Student: How does a binder grip a site where charged side chains surround a patch of histidine, phenylalanine and cysteine? That is the problem on the helices and loops of this YjgF-family lipoprotein.

The target is: MSELIRKNYSELGQVKGPYVHAVRHNETLYISGLTAFGTTSQGKCISEQAEEIFRQFHCIASAEKTALSALIKVTIFVTSLEDIDQLRVVLFRHFGENLPASSLVQVTQLFSTEINIEIEAMLALNLE

The starting minibinder, 75 residues long, is: SAVAQDPNYRLVDEAFAKLKDENGGDGPDVAIKVYKDRKSDRAVLVLWNFDTLEEEELDITLAEAQAIVAAILAQ

Predicted starting complex, target first:
């Protein structure tokens, strides 16, 4: 029986909107767009905001007993391309050799002018 | 780190943990990757510290790297 399992992770704080942190369907975890909102990285440069987003992804993967090598796909929304080289360093750091499918797009604005990057992801489960 | 792009190495382990200080209090979250040299028992353990935003590398044996990861996860 294929069911949807809706998940929130206490390590990421309380969700304050019409979404959950993630939904599991079969062996795939669909993770909502994460940002640095409400963290000490809010208002910092895109690279620091990206580091915080990856900390949150690591928390989720750890809670699911897997790792970021199991990322299937990410979609990256940025408000500026000026710092793209610095952002790419962050991406390579966390992906390592297991690169996911990826889109990176610039948008006019995210949730707040202090939020300059948002990343959503799909994570494979049960790859042990 | 340059090891992540070096074809002589393979990623063989990864972990994420909140480090504890000596009094059991919370330290930084860290992400750890272990890269093994394809031709030897050498490895590079790469630790990313989310508090300092700094990377540390240890050039050690694979067995030593696995022991460090196990110790961190067991705390």
């Amino acid at each position: 029986m294929s069911e949807l399992i809706r998940k929130n992770y206490s390590e990421l704080g309380q969700v304050k909107g019409p979404y959950v942190h993630a939904v599991r369907h079969n062996e795939t975890l669909y993770i909502s767009g994460l940002t640095a909102f409400g963290t000490t990285s809010q208002g910092k440069c895109i690279s620091e905001q990206a580091e915080e987003i990856f900390r949150q992804f690591h928390c989720i993967a750890s809670a699911e007993k897997t790792a970021l090598s199991a990322l299937i796909k990410v979609t990256i929304f940025v408000t500026s391309l000026e710092d793209i080289d610095q952002l790419r360093v962050v991406l390579f750091r966390h992906f390592g050799e297991n690169l996911p499918a990826s889109s990176l797009v610039q948008v006019t604005q995210l949730f707040s002018t202090e939020i300059n990057i948002e990343i959503e992801a799909m994570l494979a489960l049960n790859l042990e | 780190s340059a090891v992540a792009q070096d074809p002589n190495y393979r990623l063989v382990d990864e972990a994420f943990a909140k480090l504890k200080d000596e009094n059991g209090g919370d330290g930084p979250d860290v992400a750890i990757k272990v890269y093994k040299d394809r031709k030897s028992d050498r490895a590079v353990l790469v630790l990313w510290n989310f508090d300092t935003l700094e990377e540390e590398e240890l050039d050690i044996t694979l067995a030593e790297a696995q022991a460090i990861v196990a110790a961190i996860l067991a705390q």

Tutor: It has to cover that patch while leaving polar groups with partners or access to water. This binder approaches with its strands and a connecting loop. All structures and effects on binding here are computational predictions, not measurements.

Student: What does the binder substitution E14D do? E14, on strand 1, lies against target A67 and hydrogen bonds to the side chain and backbone of target S69.

Tutor: It is expected to make little difference, so the start remains the running best. The shorter aspartate keeps the charge, the A67 contact and the backbone bond, which may be enough.

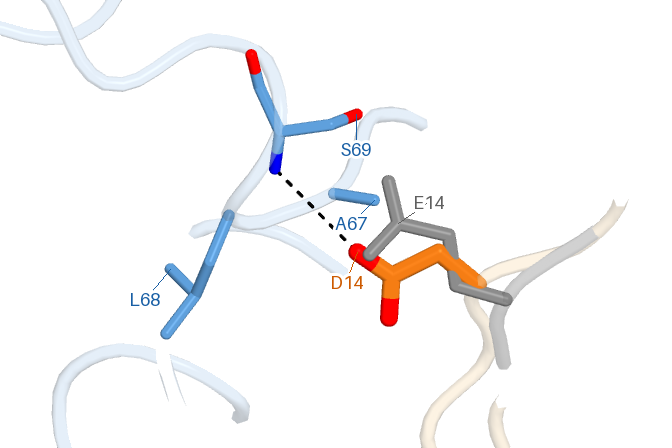
E14D beside target A67, L68 and S69, with the old side chain gray, the new one orange and target residues blue. The close-ups each come from a single predicted structure, whose polar contacts are dashed; the text follows the consensus of the predictions, so the two can differ.

Student: And A2L/F16Y/E22R? F16, on strand 1, rests on target R55, H58, C59 and S62, while the other two sit in loops without lasting target contact.

Tutor: This mutant is expected to hurt and is dropped. Tyrosine loses the R55 contact, and binder K18 ends up near that same arginine. Lost packing or charge repulsion could contribute, but the substitutions are not separated here.

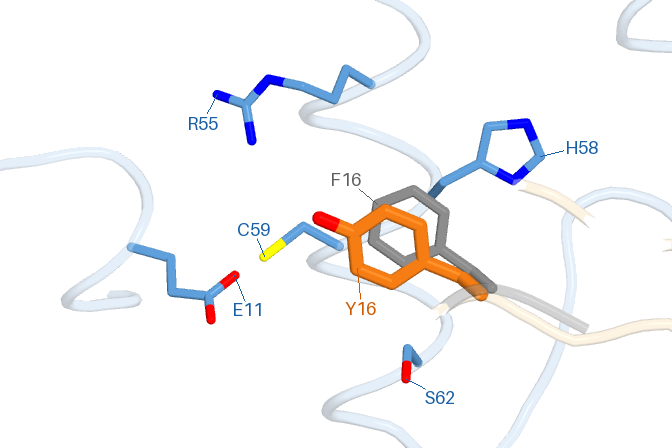
F16Y with target R55, H58, C59 and S62.

Student: What about L11R/Y35L/W48I? L11 touches target E97 and makes a backbone hydrogen bond to it. Y35 has no stable contact. W48, on strand 3, hydrogen bonds to target E51 and lies against it and R93.

Tutor: It is expected to hurt badly. Binder R11 bonds to target N98 instead, and isoleucine touches target R93 and H94 but cannot bond to E51. Binder F50 also loses E51. Giving up both original hydrogen bonds may explain the cost.

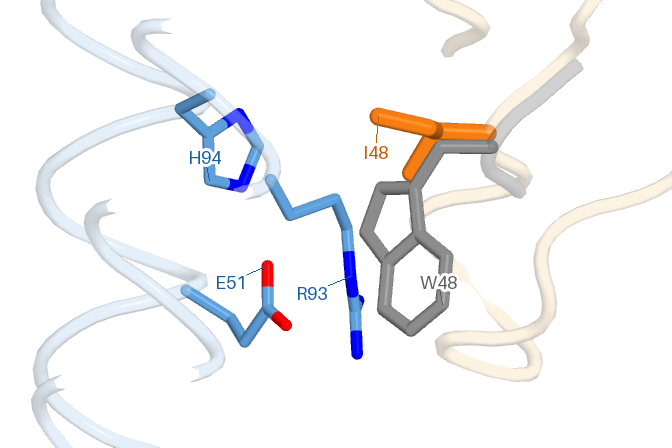
W48I with target E51, R93 and H94.

Student: How does E55R fare? This strand 4 glutamate only grazes target R93.

Tutor: The substitution is expected to hurt. Arginine finds no steady partner, and binder F50 and L53 lose target E51 and E48, respectively. Placing a positive charge near target R93 is a plausible cause.

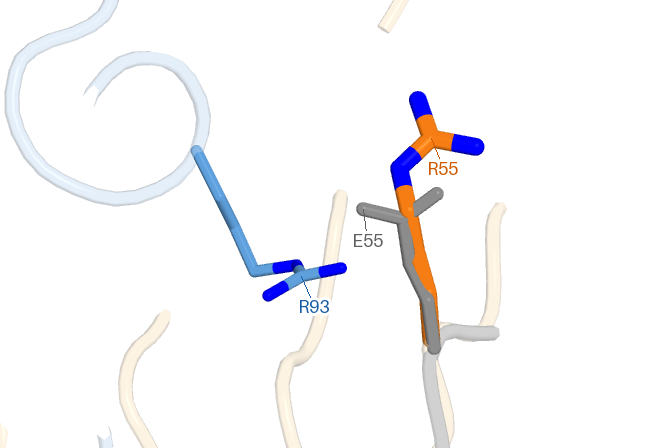
E55R near target R93.

Student: Take E14N/K33Y/L53R. E14 meets target A67 and S69, K33 on strand 2 bonds to the target H94 backbone, and L53 on strand 4 leans on target E48 and E51.

Tutor: Together they are expected to hurt. Tyrosine keeps the H94 bond and adds one to target H58, and arginine forms a salt bridge with E48. However, asparagine trades S69 for the target L68 backbone, and binder F50 loses E51. The new polar contacts apparently do not repay what is given up.

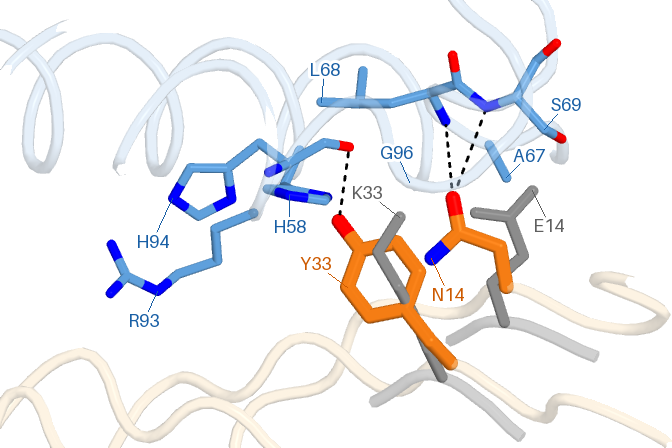
E14N and K33Y with target H58, A67, L68, S69 and H94.

Student: What happens with W48Y, replacing the tryptophan against target E51 and R93?

Tutor: Predicted binding is about the same, so tryptophan stays. Tyrosine preserves those contacts, including the E51 hydrogen bond, and reaches target H94, although binder F50 and L53 lose target E51 and E48. Another aromatic hydrogen bond donor seems able to do this job.

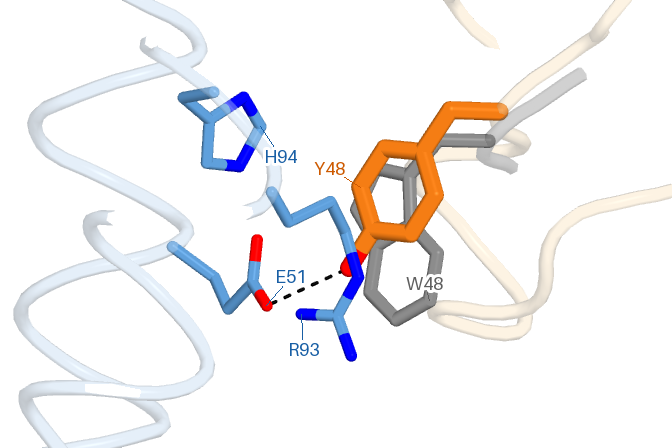
W48Y with target E51, R93 and H94.

Student: And R10K/E14D/A31V? R10 has no regular partner, E14 meets target A67 and S69, and A31 on strand 2 touches target H58.

Tutor: No real change is expected, and none of the three is kept. Lysine brushes target E97, valine still touches H58, and aspartate keeps only A67. This suggests that the S69 bonds are dispensable in this combination.

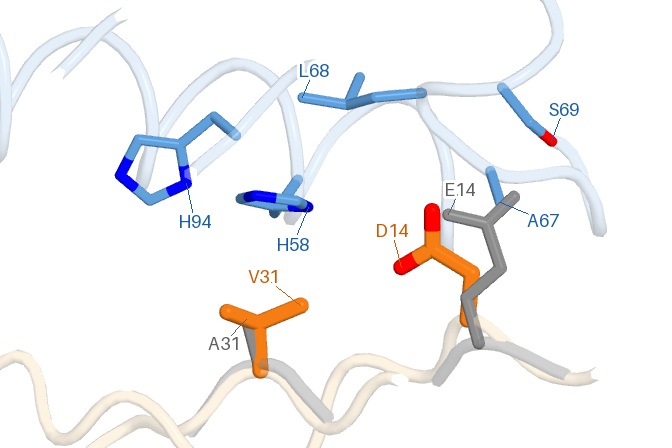
E14D and A31V with target H58, A67 and S69.

Student: What of Y9R/K33T/W48Q? Y9 makes no lasting contact, while K33 bonds to the target H94 backbone and W48 to target E51.

Tutor: This is expected to hurt greatly. The binder cannot be placed reliably, so its new contacts are unknown. Shortening the lysine and removing the aromatic ring may weaken two attachments at once.

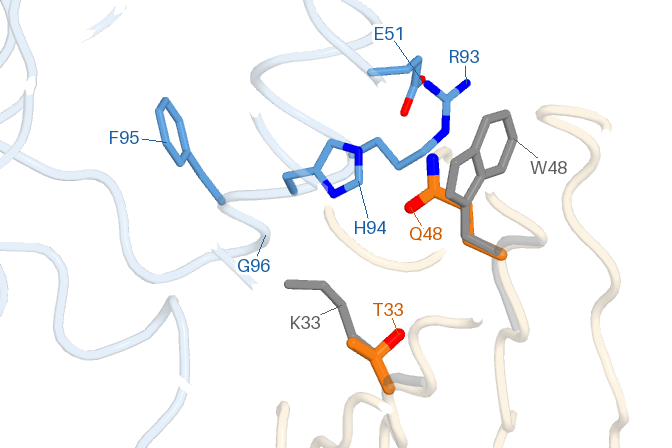
K33T and W48Q laid onto the earlier design's pose, with target E51, R93 and H94.

Student: What does F16Y do alone, where phenylalanine covers target R55, H58, C59 and S62?

Tutor: On its own it is expected to hurt. The ring again loses R55 while keeping the others. Since tyrosine adds only a hydroxyl, this spot probably accommodates the extra size or polarity poorly.

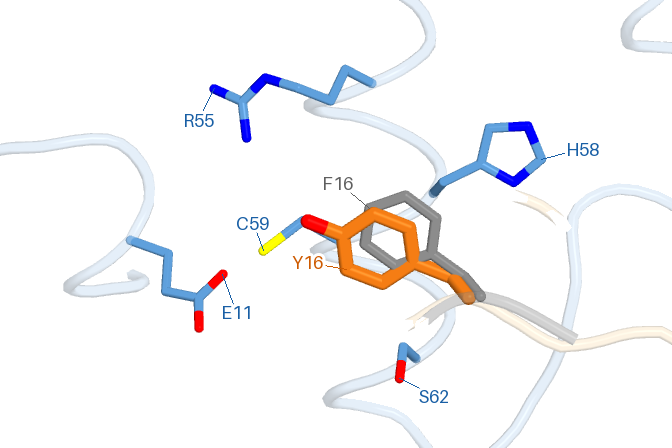
F16Y beside target R55, H58, C59 and S62.

Student: How about L11N, on strand 1, where leucine touches target E97 and makes a backbone bond to it?

Tutor: It is expected to help, and this mutant becomes the running best. Asparagine makes the same contacts, so they do not explain the gain. A small polar side chain may simply suit the neighboring glutamate better than a greasy one.

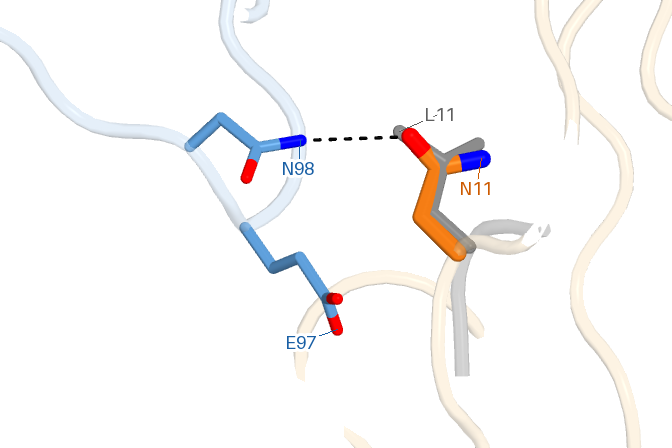
L11N with target E97 and N98.

Student: On that background, what about R10G/F16Y/K33I? Here R10 brushes target E97, F16 rests on target R55, H58 and C59, and K33 skims target R93 through G96.

Tutor: The combination is expected to hurt severely and is discarded. Tyrosine swaps R55 for target S62, while glycine and isoleucine make only glancing contact. Gains elsewhere, including a salt bridge from binder R38 to target E97, do not compensate. Tyrosine probably contributes to the loss, and glycine may loosen the strand.

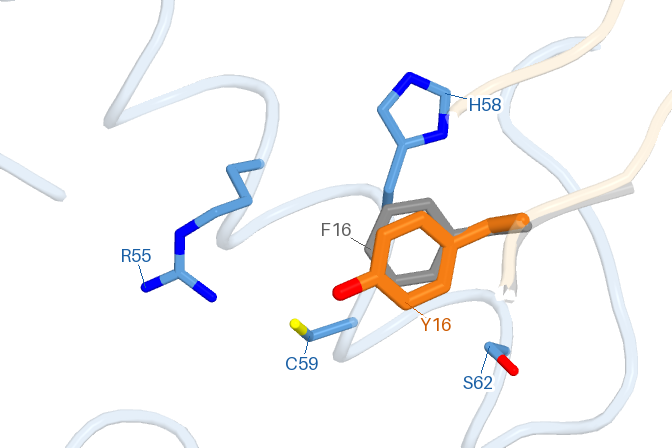
F16Y among target R55, H58, C59 and S62.

Student: And D37N/S40T/T52A? D37 is on strand 2, the others are in loops, and none steadily touches the target.

Tutor: These are expected to help, and they join L11N in the running best. The new residues make no steady contact either, but binder A4 now meets target G96, and binder E14 regains its bond to the target S69 backbone. The effect looks indirect, and no single substitution can be credited.

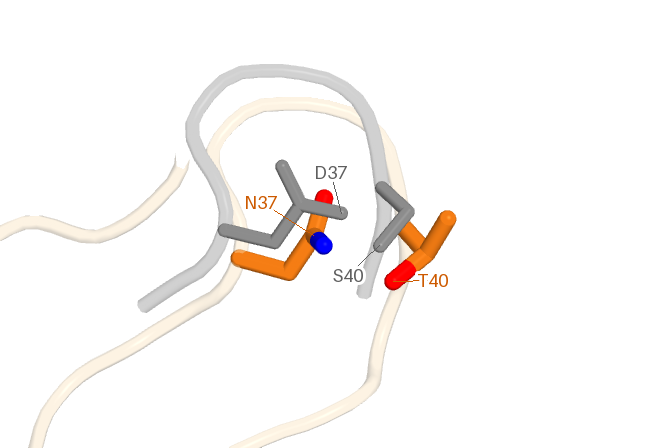
D37N and S40T, with no target residue close enough to draw.

Student: What about N11R/F16V/L53K? N11 holds target E97, F16 covers target R55, H58, C59 and S62, and L53 touches target E48 and E51.

Tutor: This mutant is expected to hurt a great deal, with no dependable bound arrangement. Valine may be too small to replace the ring, though either added positive charge could also matter.

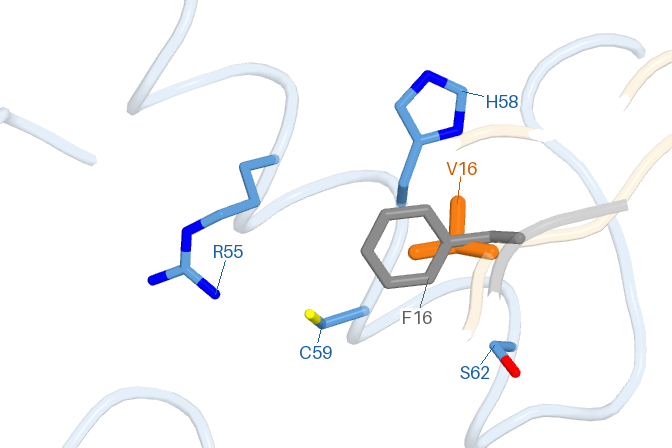
F16V with target R55, H58, C59 and S62.

Student: Consider F16D/A31L/K33D. F16 covers that same patch, A31 touches target H58, and K33 bonds to the target H94 backbone.

Tutor: It is expected to hurt heavily, and the binder's placement is uncertain. Burying a carboxylate where a ring sits is generally costly, and leucine might crowd H58, but the causes cannot be separated.

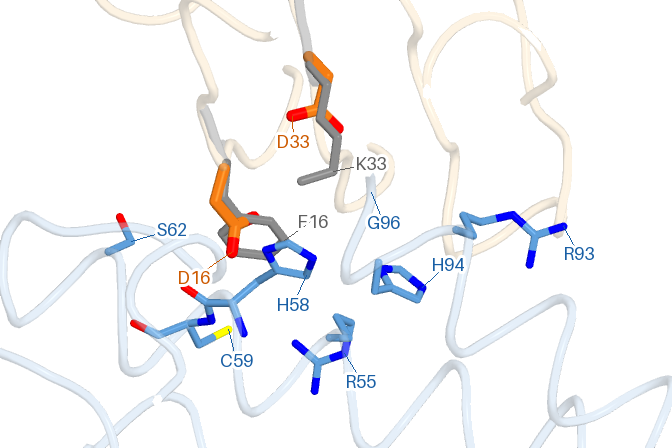
F16D and K33D laid onto the earlier design's pose, with target R55, H58, C59, S62 and H94.

Student: What does A15L do? A15 is on strand 1, without a steady target partner.

Tutor: It is expected to be neutral and is not adopted. Leucine finds no partner either, though binder F50 loses target E51. Strand side chains alternate faces, so this one probably points away from the target.

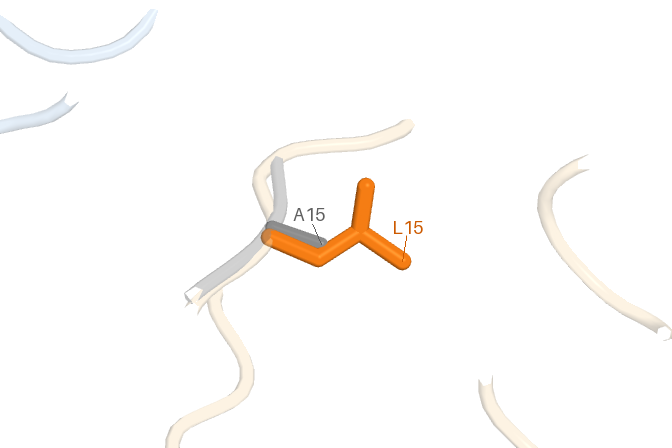
A15L, with no target residue near enough to draw.

Student: How does E14D fare on this running best, where glutamate touches target A67 and bonds to target S69?

Tutor: Again little change is expected, so glutamate stays. Aspartate keeps A67 and the bond to the S69 side chain, but loses the backbone bond. The exact reach of the acid seems unimportant.

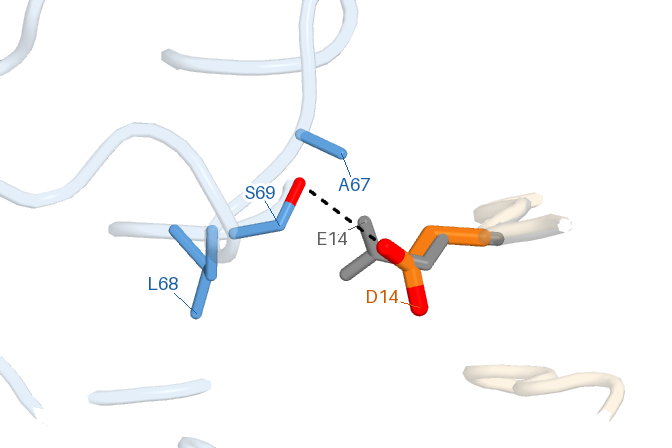
E14D with target A67, L68 and S69.

Student: And A31N, replacing the alanine against target H58?

Tutor: That is expected to hurt. Asparagine hydrogen bonds to H58, and binder K33 gains a bond to the target R93 backbone. However, binder A4 loses target G96, and binder E14 loses its bonds to target S69. The local gain may shift the wider fit, or fail to repay stripping water from the amide.

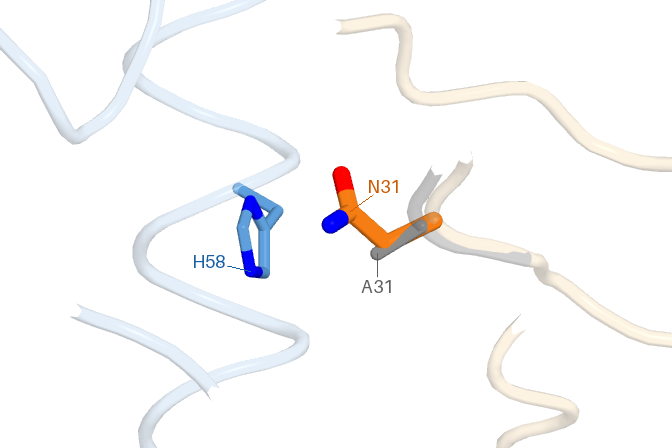
A31N beside target H58.

Student: What about E14D/F16G/F50Y? E14 meets target A67 and S69, F16 covers the patch around target C59, and F50 reaches from a loop to target E51, F54, R55, H58 and H94.

Tutor: The set is expected to hurt badly, and no clear bound position emerges. Aspartate is tolerated alone, so suspicion falls on removing one ring or adding a hydroxyl to the other.

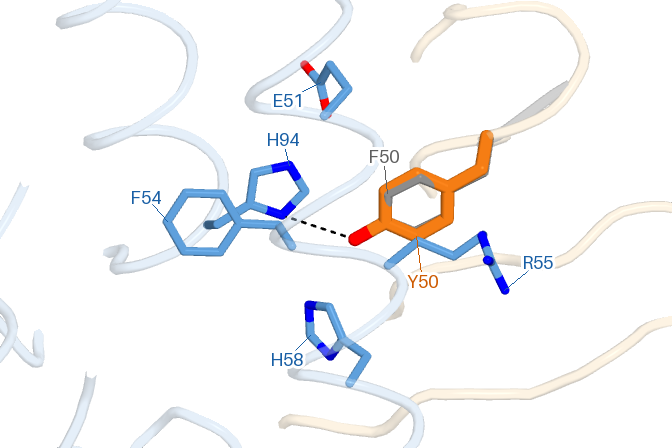
F50Y with target E51, F54, R55, H58 and H94.

Student: And E14Q, at the glutamate that meets target A67 and S69?

Tutor: It is expected to hurt sharply, leaving no trustworthy placement. Glutamine keeps the length but removes the charge, whereas the tolerated aspartate is shorter but still charged. Negative charge therefore seems to matter, although the contacts with uncharged A67 and S69 do not fully explain why.

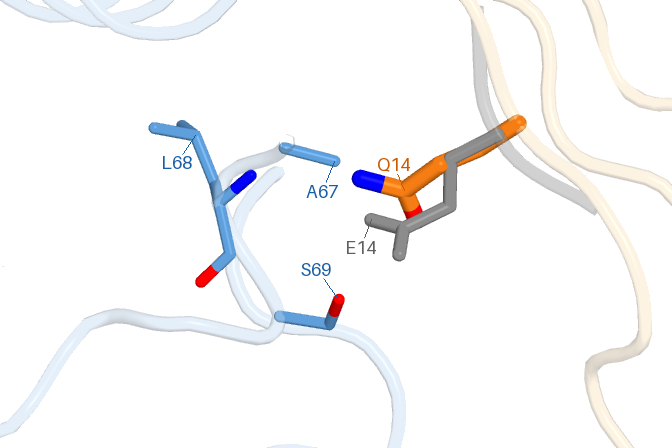
E14Q laid onto the earlier design's pose, with target A67, L68 and S69.

Student: Which design is best overall?

Tutor: The one carrying L11N/D37N/S40T/T52A, which has a confidently modelled interface and is predicted to bind better than the start: SAVAQDPNYRNVDEAFAKLKDENGGDGPDVAIKVYKNRKTDRAVLVLWNFDALEEEELDITLAEAQAIVAAILAQ

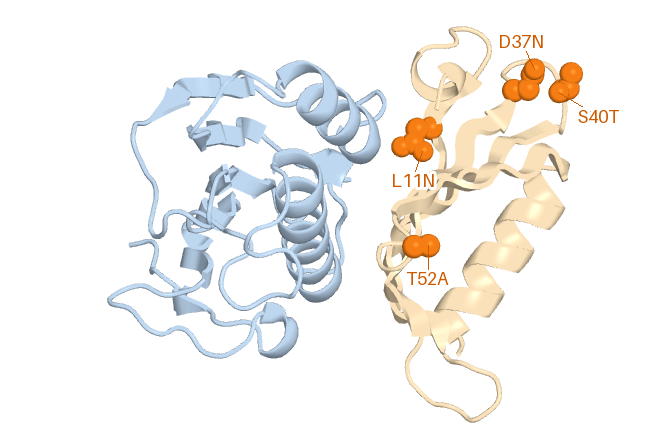
The final complex, with the target pale blue, the binder pale orange and side chains that differ from the start as orange spheres.

Student: So what does this target want from a binder?

Tutor: The predictions favor binder F16 and F50 over the helical patch around target R55 and H58, with alanine or perhaps valine at binder position 31. They favor an aromatic hydrogen bond donor at 48 facing target E51, an acid at 14 beside target S69, and asparagine over leucine at 11 beside target E97. The best design also retains binder K33 at the target H94 backbone, binder L53 against target E48 and E51, and a salt bridge from binder D29 to target R55, although none of these, nor F50, is varied alone. The predictions argue against tyrosine at 16, a neutral amide at 14 or 31, and arginine at binder position 55.